The target is the Activator of Hsp90 ATPase homologue 1/2-like C-terminal domain-containing protein from Jannaschia. Its site combines nonpolar strand residues, loops rich in glycine and proline, and helices bearing charged side chains.

Target sequence: MMQVFTVRRSRRFAQRPSRVFDAWLDPALRAQFETPEGSGMSHVTLATQEGESGEILIAPGDTEVGRMFDTIRILQPGRLAVVHGWGVFGGNPAMTMQNVFDVTPDGDGCTFTGTSQMVVLGEQPTEADVARGWDDMLDRFAGVLERTSQED

The starting design is a 75-residue minibinder: DEEEEEEEIEKEVRSFFLAMDIFGGRMLANAPVDNPIFEKVKEVYADILDLDEEEREEKKQEFIEELKEKKREEQ

Backbone model:
């Protein structure tokens, strides 16, 4: 069983484009929206520059169930990142994706768009599952942006 | 003690549900792991998939309370 799909999600933010883009890739902030407390997920390595690779361990309840890997392929600071990723679950290759993150000016703020093009080896996640995951992560990201704006 | 064990059960199960939510965690349903609680969580997660957020939370909590009660009965 194999699925191929694309999920695209956009959010408008009040902050400037470069602020939003920089926050999305900021290693000091990424755990707050990518691997939230209580999930059992953690960054083994964080990629911050073009050509670097990262790794997330997925071990809820201290039970390792999988790992996700990524590599930054294109990085245009303040505007665009293209990241290739893949996942291994239960010791088996499970999925690959190309994630594109871009930000464009929109009034006094910006529109942030995440696009995930995926190959999934199996019946799950479905396209709807992935879209929901994006929405949830963007909700957490919005909270991070709000907190860091107030602290500045 | 008994309260600490029940707290750890809830923490563990909540961690499984949250991880499954974050990664479209239905992909984790195909990952064979040696953890009987996680295998039951997979079943529960699949059963509640189409419910709204409030109903899903109720079902997750019901499952957690069932596990806590089962633990009490074993002691």
């Amino acid at each position: 069983m194999m699925q191929v799909f694309t999920v695209r999600r956009s959010r408008r933010f009040a902050q400037r484009p470069s602020r939003v883009f920089d926050a999305w890739l900021d290693p000091a902030l990424r755990a707050q929206f990518e691997t939230p407390e209580g999930s059992g997920m953690s960054h083994v390595t964080l990629a911050t520059q073009e050509g670097e690779s990262g790794e997330i361990l997925i071990a809820p309840g201290d039970t390792e169930v999988g790992r996700m890997f990524d590599t930054i392929r294109i990085l245009q600071p303040g505007r665009l990142a293209v990241v290739h990723g893949w996942g291994v679950f239960g010791g088996n290759p499970a999925m690959t994706m190309q994630n594109v993150f871009d930000v464009t000016p929109d009034g006094d703020g910006c529109t942030f768009t995440g696009t995930s093009q995926m190959v999934v080896l199996g019946e799950q996640p479905t396209e709807a599952d992935v879209a929901r995951g994006w929405d949830d992560m963007l909700d957490r990201f919005a909270g991070v942006l709000e907190r860091t704006s107030q602290e500045d | 003690d008994e309260e600490e064990e029940e707290e750890e059960i809830e923490k563990e199960v909540r961690s499984f549900f949250l991880a499954m939510d974050i990664f479209g965690g239905r992909m984790l349903a195909n990952a064979p792991v040696d953890n009987p609680i996680f295998e039951k969580v997979k079943e529960v997660y699949a059963d509640i998939l189409d419910l709204d957020e409030e109903e899903r939370e109720e079902k997750k909590q019901e499952f957690i309370e069932e596990l806590k009660e089962k633990k009490r009965e074993e002691q």

All structures and binding outcomes here are computed rather than measured. Each round alters the best design so far, called the parent sequence.

Binder A19, in the first helix, rests on target P60. Could A19V cost the binder some of its grip? No, the predicted grip tightens, and the substitution is kept. Valine still meets P60, probably filling the space there more fully. Elsewhere, binder R26 gains a backbone hydrogen bond to target Q124, while binder S15 loses one to target G38.

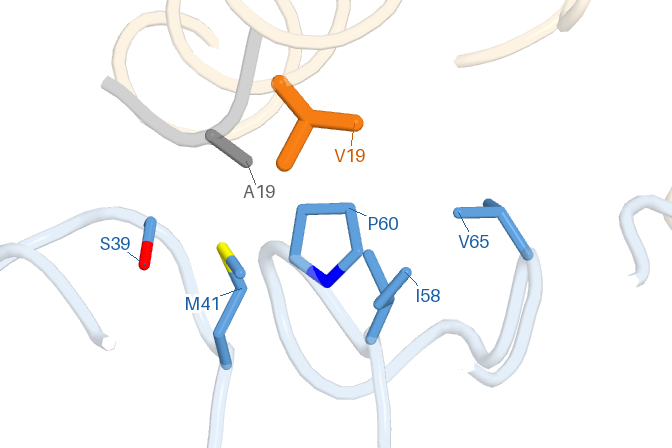
A19V near target M41 and P60, with the old side chain gray, the new one orange and target residues blue. Here and below, any dashes link polar atoms that lie close in one sampled model; the description keeps to bonds found in a majority of the models.

Binder V19 now lies against target P60, and L49 in the binder's second helix grazes target Q124. Gain, loss or no change from V19M with L49N? A predicted loss. The variant has no reliably modelled placement, so contacts cannot explain it, though methionine may be too long here.

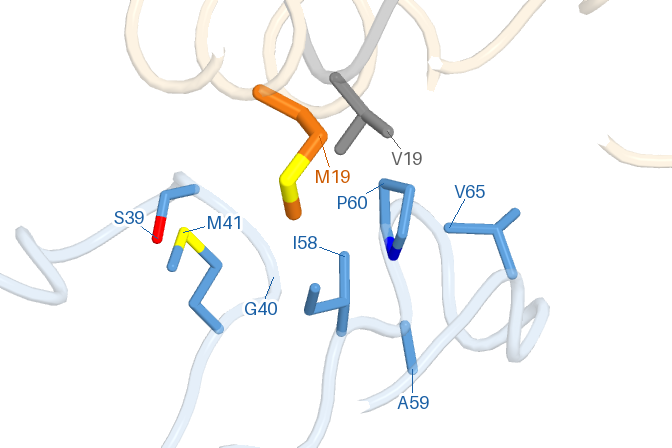
V19M near target M41, I58 and P60.

Binder loop residue M27 touches target F89, A94, M95, Q124 and P125. Does M27V, with V19L beside target P60, bind worse than the parent sequence? Yes, it is predicted to. L19 reaches further, to target M41 and I58, but V27 only brushes F89, and binder R26 loses its backbone hydrogen bond. Either crowding at 19 or lost packing at 27 could be responsible.

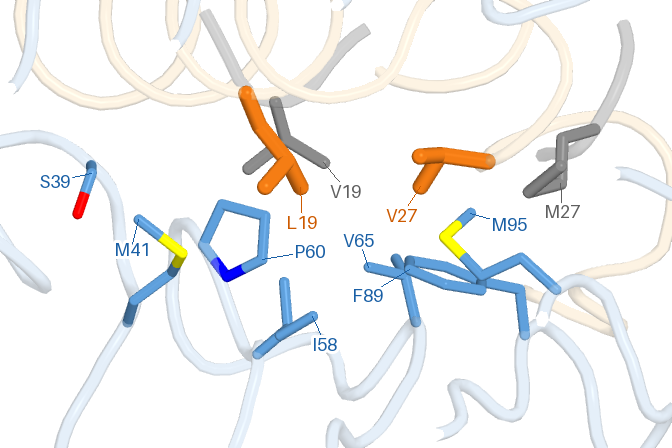
M27V and V19L near target M41, P60 and F89.

In the binder's first helix, E12 skims target G61 and L18 covers target G38 and S39. Could E12T with L18Y loosen the hold? No, the modelled hold is about the same, and the parent sequence stays. T12 settles against G61, while Y18 keeps S39, leaves G38 and hydrogen-bonds to target R140. The gains and losses may cancel.

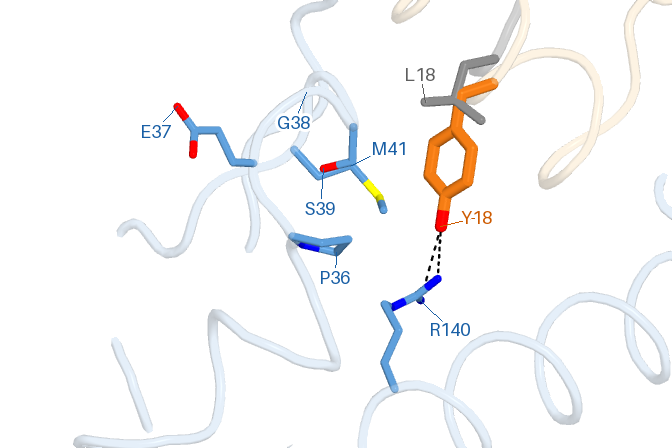
L18Y near target G38, S39 and R140.

Binder loop residue F23 sits among target M41, I58, M68 and F89, sharing F89 with binder M27. Gain, loss or no change from F23Y with M27L? Essentially no predicted change, so neither is kept. Tyrosine retains the same partners, as expected of a similar ring. L27 keeps only F89, suggesting that methionine's wider reach is dispensable.

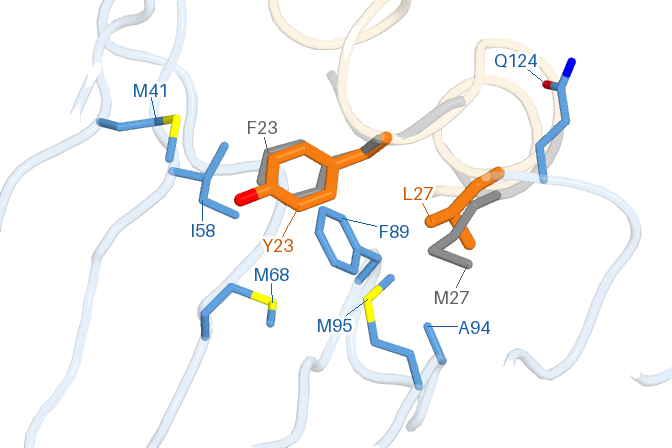
F23Y and M27L near target M41, M68 and F89.

Is L18A, which shortens the binder side chain over target G38 and S39, worse than the parent sequence? Yes, computed binding is weaker. Alanine hardly reaches either residue, and binder R26 loses its backbone hydrogen bond to target Q124. Covering this loop seems to need a larger side chain.

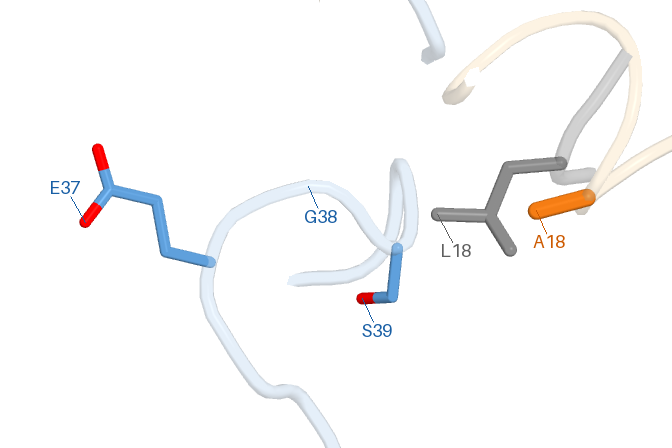
L18A beside target E37, G38 and S39.

Binder V19 meets target P60, and binder I22, a helical turn along, meets target P36. Could V19T with I22F cost some grip? Yes, the predicted grip loosens. T19 hydrogen-bonds to the backbone of target S39, and F22 adds target S39 and M41, but binder S15 loses its hydrogen bond to target G61. That bond may matter more than the additions.

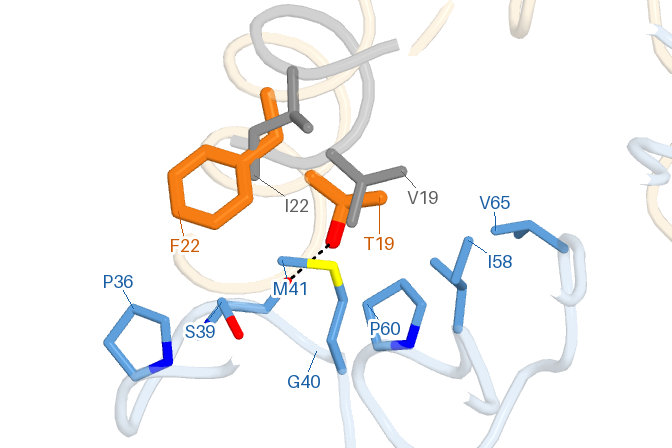
V19T and I22F near target P36, S39 and P60.

Gain, loss or no change from F23T, which removes the binder's ring from target M41, I58, M68 and F89? A loss, as modelled. Threonine makes only glancing contact with M41. A short, polar side chain probably leaves this hydrophobic patch poorly covered.

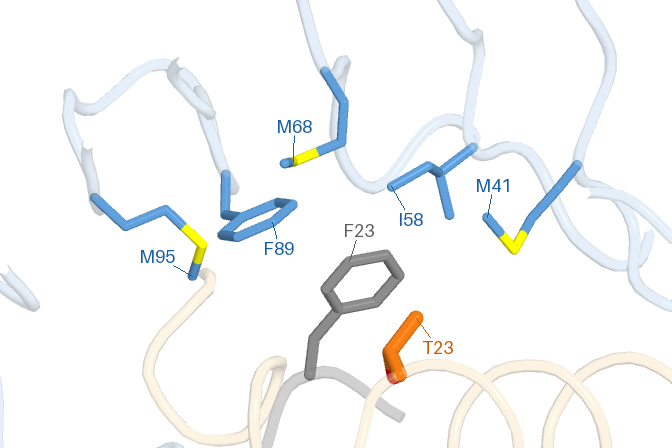
F23T near target M41, I58, M68 and F89.

In the binder's loop, G24 lies just within reach of target Q124, while binder M27 spans the patch around target F89 and P125. Is G24N with M27T worse than the parent sequence? No, it is predicted to bind better, and both carry forward. N24 hydrogen-bonds to the backbone of target D129, and T27 retains F89 and P125. Binder R26 also gains contact with D129, and binder V19 with target M41. The new polar link may help, though neither substitution is tested alone.

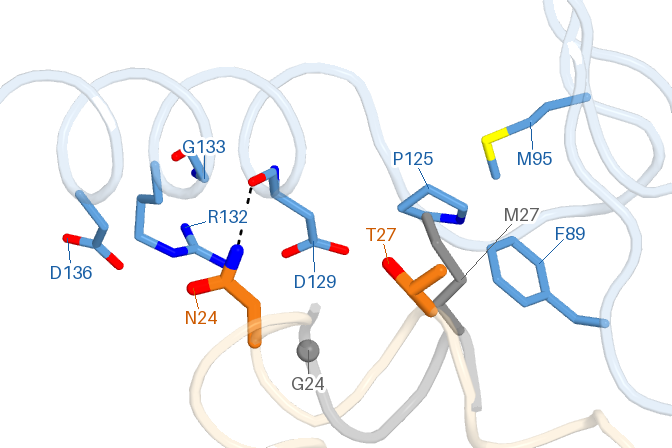
M27T and G24N near target F89, P125 and D129, with the old binder laid onto the new pose.

Binder V19 now touches target M41 and P60, and binder loop residue L28 lies on target V65 and F89. Could V19A with L28E weaken the grip? Yes, the predicted grip loosens greatly, and no dependable pose emerges. Alanine was tolerated in the starting design, so suspicion falls mainly on placing charged glutamate against a nonpolar surface.

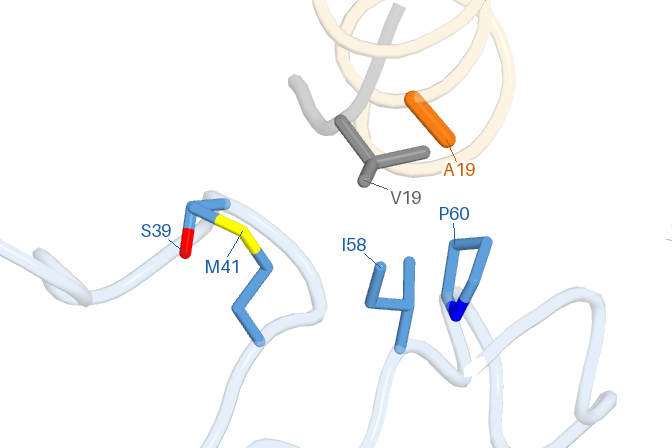
V19A near target M41, I58 and P60.

In the binder's first helix, I9 has no consistent target contact, while F16 leans on target P60 and T63. Gain, loss or no change from I9L with F16M? A predicted gain, and both are kept. L9 still lacks a steady partner, M16 keeps only P60, and binder E12 now rests on target G61. These contacts do not clearly explain the improvement.

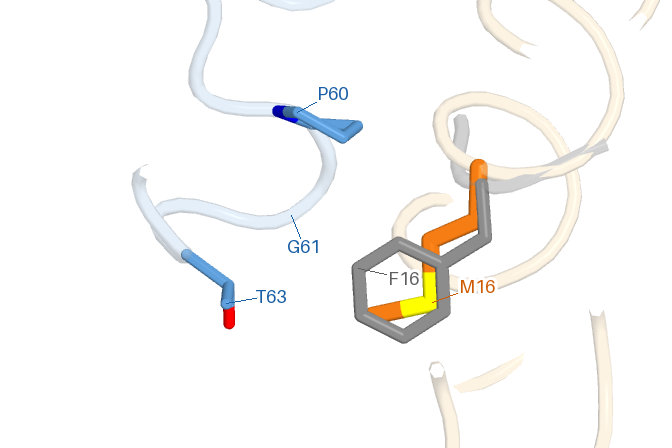
F16M beside target P60, G61 and T63.

S15, in the binder's first helix, touches target P60 and hydrogen-bonds to the backbone of target G38, S39 and G61. Binder loop residue V33 touches target V65. Is S15N with V33T worse than the parent sequence? Yes, far worse by prediction, with no trustworthy placement on the target. Asparagine may not fit where serine's small hydroxyl bridges the loops, although the added polarity at 33 could contribute.

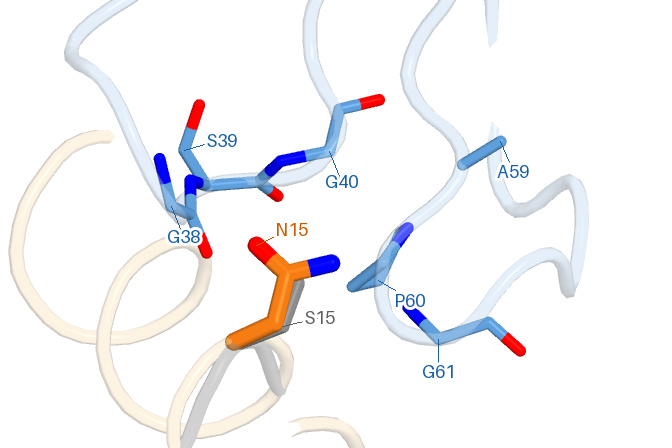
S15N near target G38, S39 and G61, with the variant laid onto the earlier design's pose.

Binder loop residue P32 grazes target G90 and N92, and F38 in the binder's second helix meets target V65. Could P32K with F38W cost some grip? No, the modelled grip tightens, and both join the parent sequence. W38 spans target P60 and V65, K32 merely brushes G90, and binder N24 gains contact with target R132. The broader ring is the likelier contributor, since it covers more nonpolar surface.

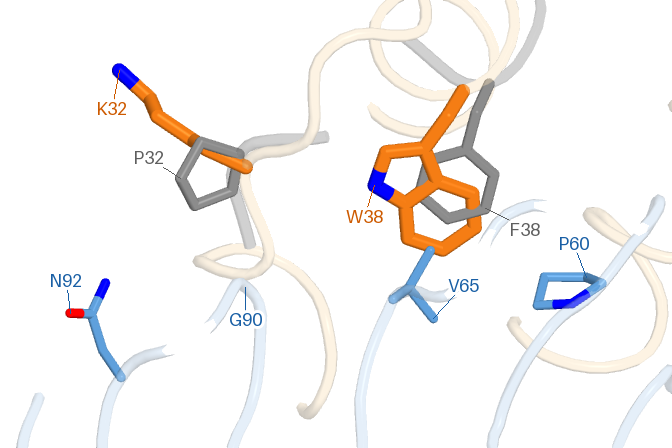
F38W and P32K near target P60, V65, G90 and N92.

Binder F23 currently contacts target M41 and I58, and binder loop residue A31 contacts target V65 and F89. Gain, loss or no change from F23M with A31V? A computed gain, and both are retained. M23 adds target M68 and F89, while V31 brings more bulk to alanine's partners. Better hydrophobic packing may outweigh the hydrogen bonds lost from binder S15 to target G38 and S39, and from binder N24 to target D129.

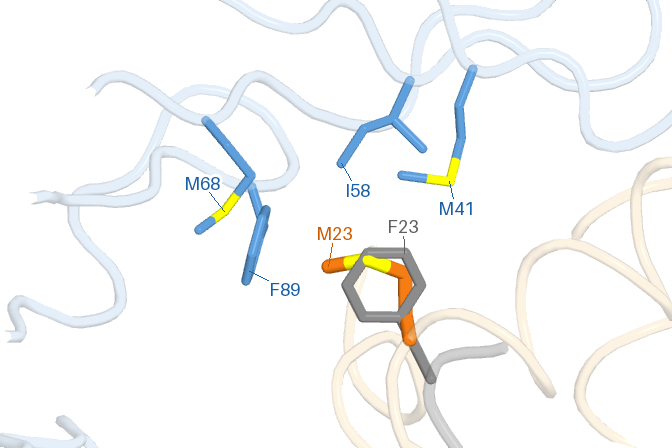
F23M among target M41, I58, M68 and F89.

Binder N24 now lies against target D129 and V130, and binder T27 against target F89 and P125. Is N24S with T27M worse than the parent sequence? Yes, predicted binding weakens. S24 hydrogen-bonds to D129 but leaves V130, and M27 adds a backbone hydrogen bond to target Q124. Binder R26 loses its packing against D129, and binder W38 against target P60, suggesting that the new bonds come with a poorer overall fit.

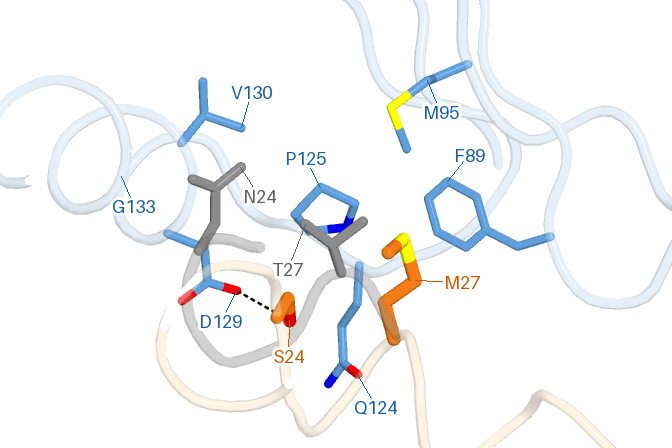
T27M and N24S near target F89, Q124, D129 and V130.

Binder S15 still touches target P60 and hydrogen-bonds to G61, while binder L28 covers target V65 and F89. Could S15A with L28M loosen the hold? Yes, the predicted hold is far weaker. M28 keeps leucine's partners, and A15 touches target S39 and P60 but has no hydroxyl to offer G61. Binder R26 and W38 again lose packing. The missing serine hydrogen bond is a plausible cause, though it is not isolated.

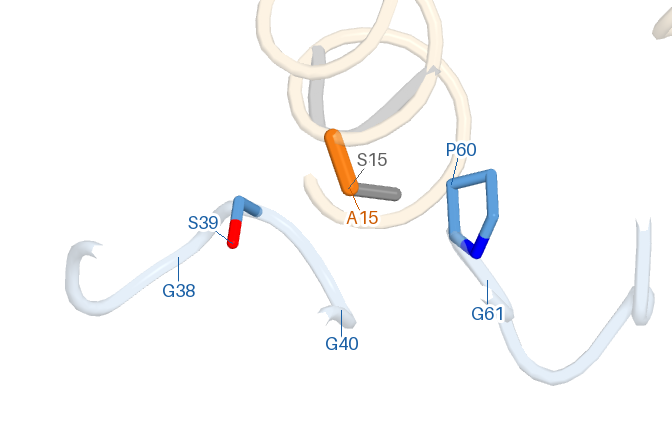
S15A near target S39, P60 and G61.

The best design comes from round 14 and carries I9L, F16M, A19V, F23M, G24N, M27T, A31V, P32K and F38W. It has a confidently modelled interface and is predicted to bind far better than the starting design.

Final sequence: DEEEEEEELEKEVRSMFLVMDIMNGRTLANVKVDNPIWEKVKEVYADILDLDEEEREEKKQEFIEELKEKKREEQ

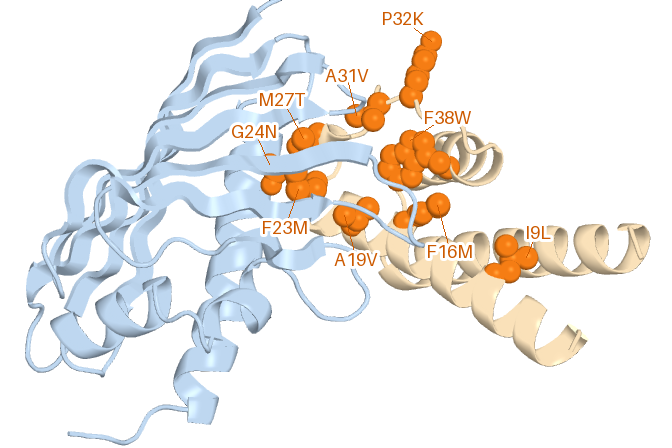
The whole final complex, with the target pale blue, the binder pale orange and side chains that differ from the start as orange spheres.

The predictions favor a binder with a well-fitted hydrophobic center: valine at 19 against target M41 and P60, methionine or an aromatic ring at 23 over target M41, I58, M68 and F89, and nonpolar residues at 28 and 31 on target V65 and F89. The best design also has tryptophan at 38, spanning target P60 and V65, and methionine at 16 on P60.

Around that center, they favor binder serine 15 bonding to the backbone of target G61, a sizeable side chain at 18 over target S39, and the binder pair N24 and T27 facing target D129 and P125. They argue against shrinking binder positions 18 or 23. Less certainly, because these substitutions come in pairs, they also argue against replacing serine 15, putting a charge at 28, or making 19 longer or polar. Extra hydrogen bonds alone are no guarantee of better predicted binding.